# A minibinder for the Peptidase A2 domain-containing protein of unclassified Microbacterium

The target is a Peptidase A2 domain-containing protein from unclassified Microbacterium; the sequence shown may be one domain of it.

Target sequence: MKLPFTWIYPGVAERPFVPFRVEGIPPGINLMALVDSGAMKTMLDARIADAAGIPLPTQVSQRVVIGGLQHDTFSARVPIVVGQHKWESDVLFAQGWNAPHQIFGLSDLFELFRVHVDAEDKTTTISPKRMSPRISRVRK

Starting binder, the first template: SKEEAKKQSEEIIEYVLQHGFLAMSLDAQIEILLLLQRRKELGEAGPTPANIAERRRIRKELYRVLKENQ

Predicted complex (target, then binder):
Amino acid sequence: MKLPFTWIYPGVAERPFVPFRVEGIPPGINLMALVDSGAMKTMLDARIADAAGIPLPTQVSQRVVIGGLQHDTFSARVPIVVGQHKWESDVLFAQGWNAPHQIFGLSDLFELFRVHVDAEDKTTTISPKRMSPRISRVRK
Amino acid sequence: SKEEAKKQSEEIIEYVLQHGFLAMSLDAQIEILLLLQRRKELGEAGPTPANIAERRRIRKELYRVLKENQ
């Protein structure tokens, strides 16, 4: 799966964003996540869990820094879809989300996929690693 | 009917996609997704007059949000 760099609003530099869906959100409707090799975990706005009908625990799982601010997070294992690929992700859902996009981190995206970022061609290539049994295929 | 409700929901989703959802701010995207989820929950709860009325009110709210974010 080869994706051009894109922006999320005019005036922001193009970066390796990936359209994705959390299962529970209607098929065809995607949000944008940054491919972030500097993040240990995939982190999503906690409001996305509500939008997908996913219950979150009531106890804070850990605190993280997003956009220079500290956030309480709530851990849940949720199905994520990128293109035709689906996997169960251990996601940190953050309250008070202060970024315009979501964050795909090392423990999911880079562990399951080969990720190639080409700044000259401004493309990101995401392909399942050989024999990644945690990844299934979906249609649309 | 169940078939009419499903068709109406599919039309709303298609309308959302045609009106530049990916170009909207995250806050607008979340508002739209929460309204869609609430409509789904009311549809699953059954076709009481209160549920039908609330689903119609939320549909109007969805169109208002989409217009404001064009």

All structures here, and every gain, loss or neutral effect, are computed estimates, not laboratory measurements.

## Late helix 2, the loop and helix 1

The first variant carries Q37R, late in the binder's helix 2. In the template, Gln37 rests against the target's Ala51. The mutation is predicted to be advantageous, and the variant becomes the new template. Arg37 keeps the Ala51 contact, extends to Ala52 and Gly53, and its side chain hydrogen-bonds to the backbone of Ala52. Arginine's greater length and polarity probably make this wider reach possible.

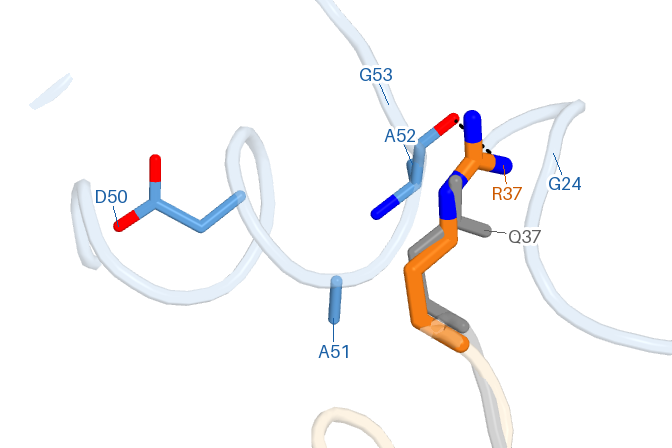
Q37R with target residues Gly24, Asp50, Ala51, Ala52 and Gly53; the old side chain is gray, the new one orange and the target blue. Each close-up shows one of several predicted models, with close polar atoms joined by dashes; a bond that most other predictions lack is treated as absent in the text.

The next variant carries A23S, in the loop between helices 1 and 2, where Ala23 has no steady contact with the target. Serine is predicted to be tolerated, with no real change, so the template stays as it was. Ser23 only grazes the target's Pro10, Gly11 and Val12. A small side chain replacing another small one, with contacts this light, plausibly alters little.

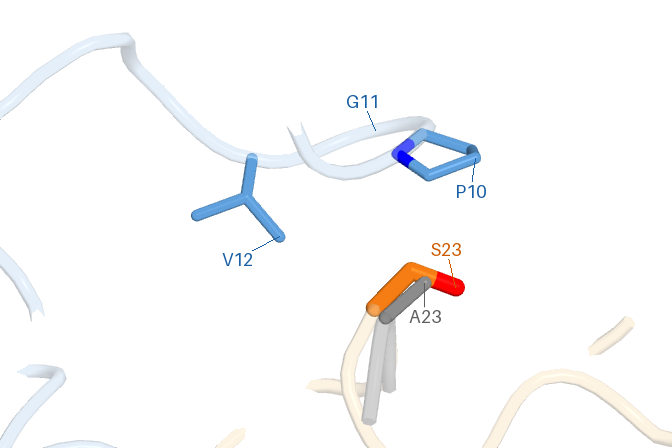
A23S beside target residues Pro10, Gly11 and Val12.

L17M changes helix 1, where the binder's Leu17 sits against the target's Gly28 and Ile29. Predicted binding is essentially unchanged, and the template is kept. Met17 holds Ile29 but loses Gly28, which the binder's Ile13 now touches. Leu36 also gains Ile29, while Gln29 gives up Leu31. Methionine is about as greasy as leucine, which may be why the exchange is neutral.

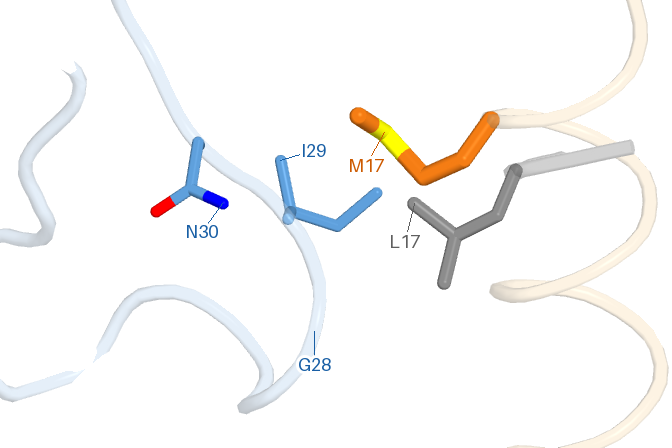
L17M near target residues Gly28, Ile29 and Asn30.

## The middle of helix 2

Two mutations arrive together here: Q29N and L36I. In the template, Gln29 lies against the target's Leu31, and Leu36 makes only slight contact with Pro26 and Ile29. The pair is predicted to be severely damaging, and the template does not change. The model finds no dependable placement for this variant, so its contacts cannot explain the loss, nor can the blame be divided between the two mutations.

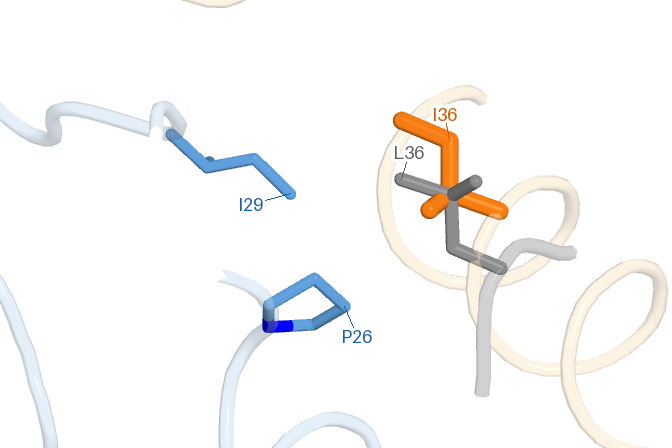
L36I with target residues Pro26 and Ile29.

L33Y replaces a leucine in the same helix that nestles against the target's Ile25 and Leu31. This variant is far inferior by the score, and the template stands. Again the modelled placement is too uncertain for contacts to be read. Tyrosine is bulkier than leucine and carries a polar hydroxyl, so it may simply not suit a greasy site shaped around Leu33.

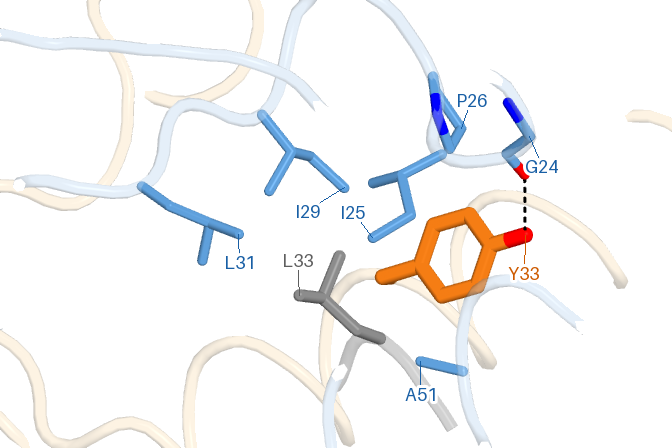
L33Y with target residues Gly24, Ile25, Pro26, Ile29, Leu31 and Ala51.

## Helix 1 and distant helix 3

The next variant combines I13T and Y15K, both in helix 1. The template's Ile13 touches the target's Pro26 and Ile29; Tyr15 has no steady target contact. Together the mutations are expected to help, and this variant, which also keeps Arg37, becomes the template. Thr13 retains Ile29 but drops Pro26, Lys15 still touches nothing steadily, and the binder's Val16 gains Ile29. These modest shifts do not clearly explain the improvement, and neither mutation can claim it alone.

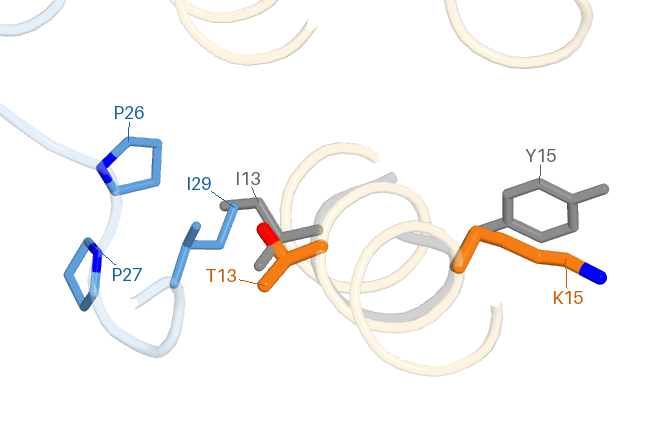
I13T and Y15K with target residues Pro26, Pro27 and Ile29.

V65F lies in helix 3, where Val65 has no steady contact with the target. The larger aromatic ring is predicted to be neutral, and the template is retained. Phe65 makes no steady contact either, though Val16 loses its hold on Ile29. The position's distance from the target probably accounts for the small effect.

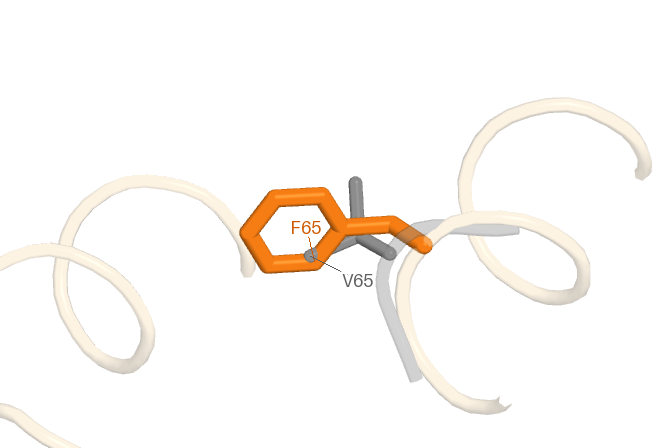
V65F, with no target residue close enough to be drawn.

L17V returns to helix 1, where Leu17 now rests on the target's Ile29. Predicted binding is again about level with the template, which carries on unchanged. The shorter Val17 only brushes Gly28 and Ile29. Elsewhere, the binder's Leu22 gains Tyr9 and Leu33 gains Ile29, while Gln29 loses Leu31. Those gains may offset the weaker contact at position 17.

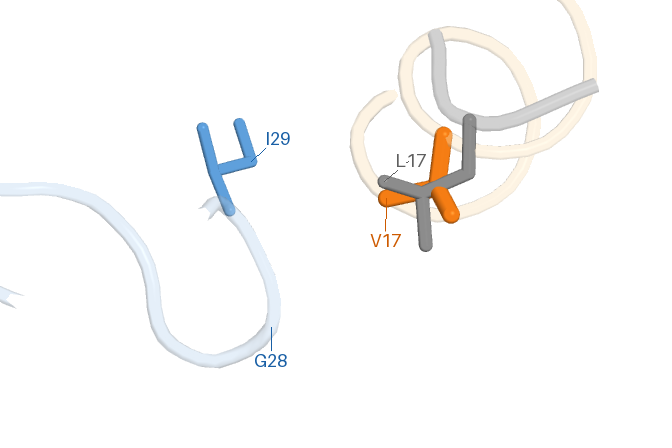
L17V with target residues Gly28 and Ile29.

## Helix 2 and the loop before it

L33I swaps one greasy side chain for another of equal size but different branching. Leu33 still lies against the target's Ile25 and Leu31. The change is expected to hurt badly, so the template remains. Yet Ile33 keeps both contacts and adds Ile29. Leu36 also gains Ile29, Leu26 loses Pro100, and Arg37's side chain shifts its hydrogen bond from the backbone of Ala52 to that of Asp50. The contacts alone do not account for so large a drop; sensitivity to side-chain shape is a possible reason.

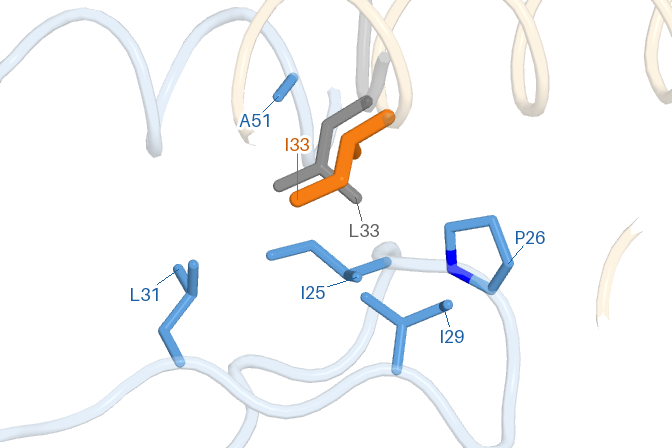
L33I with target residues Ile25, Pro26, Ile29, Leu31 and Ala51.

L26M is near the start of helix 2, where Leu26 presses on the target's Trp97 and Pro100. Predicted binding is weaker, and the mutation is not carried forward. Met26 preserves both contacts, and the binder's Ile30 even gains Asp45. Nothing in this contact pattern explains the decline.

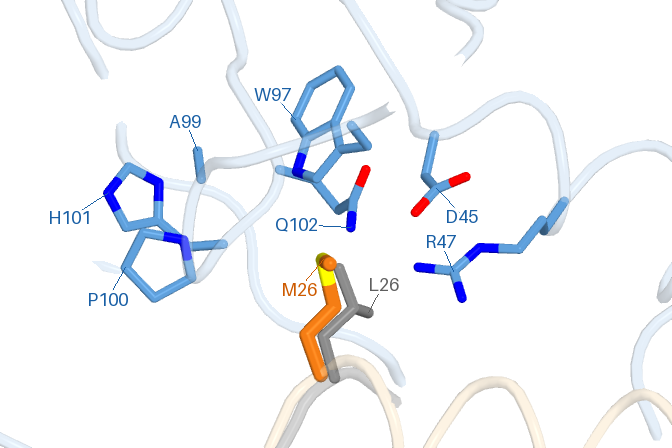
L26M with target residues Asp45, Arg47, Trp97, Ala99, Pro100, His101 and Gln102.

The following variant pairs F21L in the loop with L33M in helix 2. Phe21 contacts the target's Ile29 and Leu31, while Leu33 contacts Ile25 and Leu31. Together they are predicted to be highly damaging, and the template is kept. Leu21 loses Leu31, whereas Met33 keeps its contacts and adds Ile29. Val16 also loses Ile29, and Gln29 loses Leu31. Thinner coverage of Leu31 may contribute, but the two mutations' shares cannot be separated.

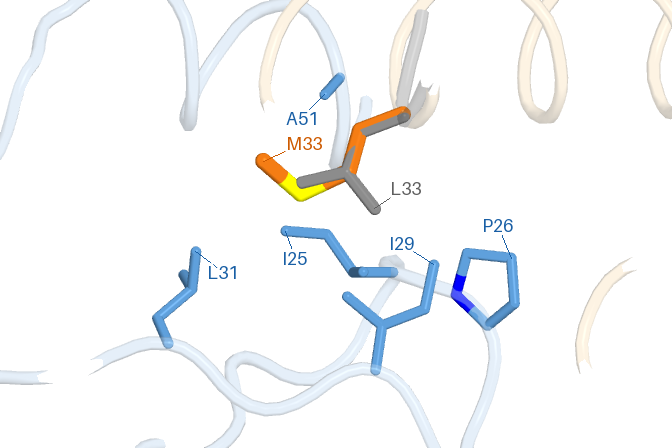
L33M with target residues Ile25, Pro26, Ile29, Leu31 and Ala51.

## Helix 1 and the face of helix 2

V16L in helix 1 comes with I52K in helix 3. Val16 touches the target's Ile29; Ile52 has no steady target contact. The pair is inferior by the score, leaving the template in place. Leu16 still meets Ile29 and Lys52 remains without a steady contact, but the binder's Leu17 loses Ile29. The larger leucine may crowd its neighbor, though the effect of I52K cannot be ruled out.

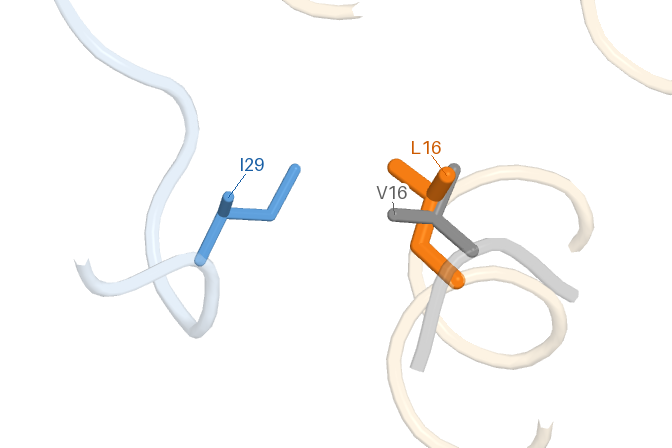
V16L beside target residue Ile29.

L36H puts a polar ring in helix 2 where Leu36 lies against the target's Pro26. It is predicted to be tolerated, with no meaningful gain, and the template continues. His36 keeps Pro26, and Leu33 gains Ile29. The retained contact is consistent with the neutral result.

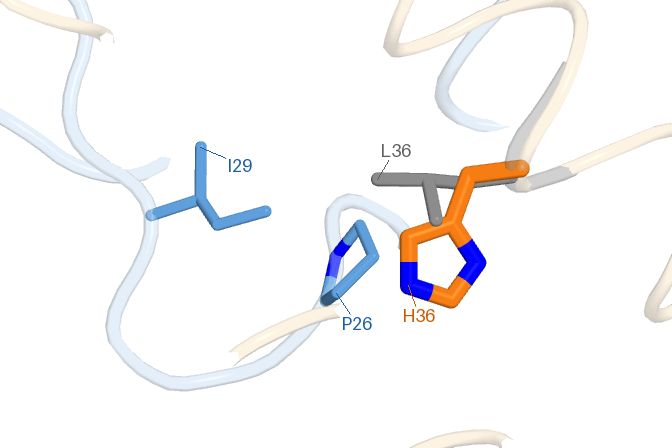
L36H with target residues Pro26 and Ile29.

I30M and L36Y are introduced together in helix 2. Ile30 sits on the target's Arg47 and Ile48, and Leu36 on Pro26. The combination is expected to hurt, and the template is unchanged. Met30 and Tyr36 both keep their direct contacts. The losses are elsewhere: Leu17 from Ile29, Leu22 from Asn30 and Gln29 from Leu31. This loosening may matter, but neither mutation can be singled out.

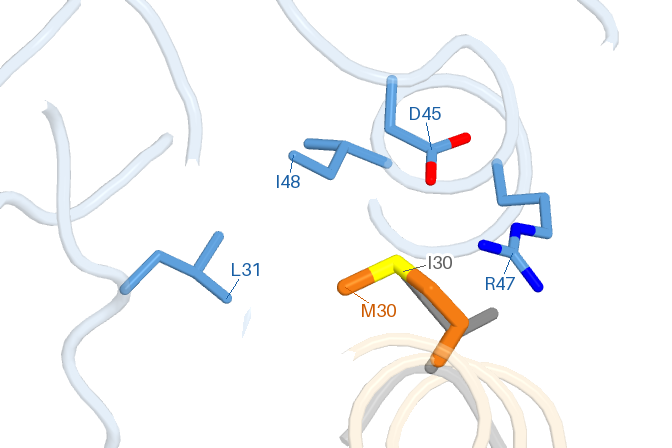
I30M with target residues Leu31, Asp45, Arg47 and Ile48.

## The Trp97 and Pro100 contact

L26Y replaces the leucine on the target's Trp97 and Pro100 with an aromatic, polar side chain. Predicted binding is weaker, so the template stays. Tyr26 keeps both contacts and adds hydrogen bonds to Asp45 and Gln102. However, the binder's Asp27 loses its salt bridge with Arg47, Val16 loses Ile29 and Gln29 loses Leu31. Losing that charge pairing may outweigh the new hydrogen bonds.

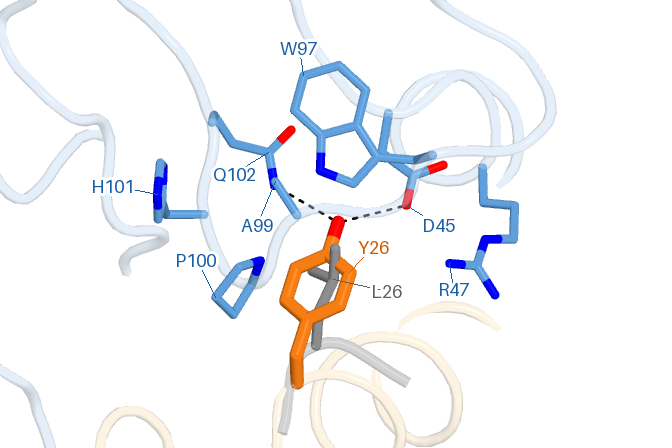
L26Y with target residues Asp45, Arg47, Trp97, Ala99, Pro100, His101 and Gln102.

L22E and L26E place two acids at once, one in the loop and one in helix 2. Leu22 touches the target's Asn30 and Met32, and Leu26 touches Trp97 and Pro100. The pair is predicted to be neutral overall, so the template is not replaced. Glu22 merely skims Tyr9 and Val12. Glu26 keeps Trp97 and Pro100, forms a salt bridge with Arg47 and hydrogen-bonds to Gln102, but lies near the like-charged Asp45. Attraction to Arg47 may offset that repulsion and the lost loop contacts.

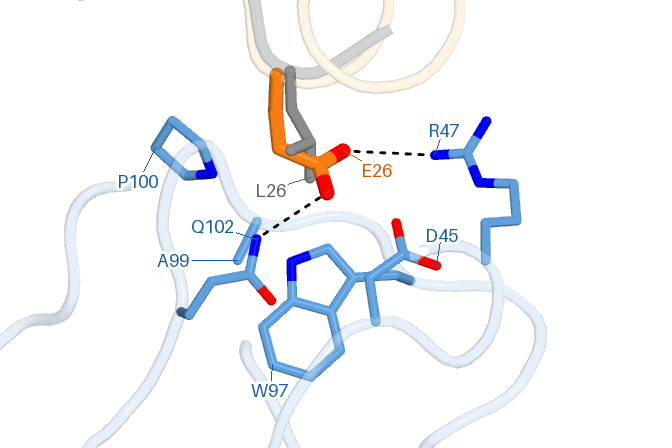
L26E with target residues Asp45, Arg47, Trp97, Ala99, Pro100 and Gln102.

## What this target wants from a binder

The best design overall is the starting binder with Q37R, I13T and Y15K.

Final binder: SKEEAKKQSEEITEKVLQHGFLAMSLDAQIEILLLLRRRKELGEAGPTPANIAERRRIRKELYRVLKENQ

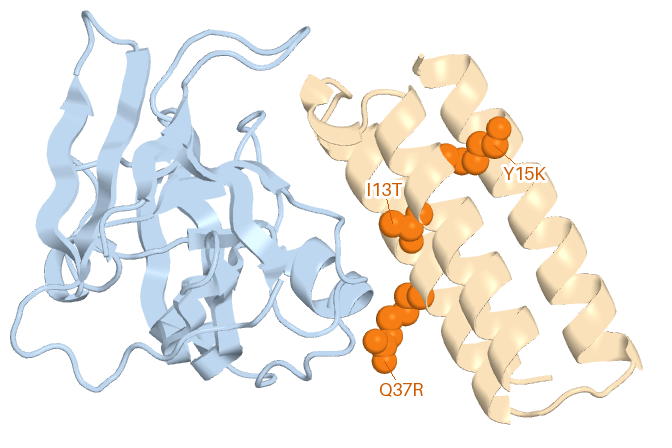
The whole final complex, with the target pale blue, the binder pale orange and the side chains that differ from the start shown as orange spheres.

The predictions favor a greasy core facing the target's Ile25, Ile29 and Leu31. Leu33 is its most sensitive tested position: tyrosine and isoleucine each hurt badly alone, and methionine did so alongside F21L. Keep leucine there, and keep Phe21 unless it is tested separately. Position 17 is more forgiving, accepting methionine or valine.

Around Trp97 and Pro100, leucine at position 26 is the safer choice. Methionine and tyrosine are both predicted to weaken binding, while glutamate is tolerated only in combination with L22E. Asp27 should stay available for Arg47, though it was never mutated itself.

Late in helix 2, a long, positively charged side chain at position 37 suits Ala51, Ala52 and Gly53, with a hydrogen bond to the backbone of Ala52. Position 36 accepts histidine; its isoleucine and tyrosine versions were tested only in harmful pairs, so their own effects are unknown. In helix 1, threonine at 13 with lysine at 15 is favored as a pair.

Above all, avoid judging a mutation by its own contacts alone: L33I and L26M keep theirs and are still predicted to bind less well.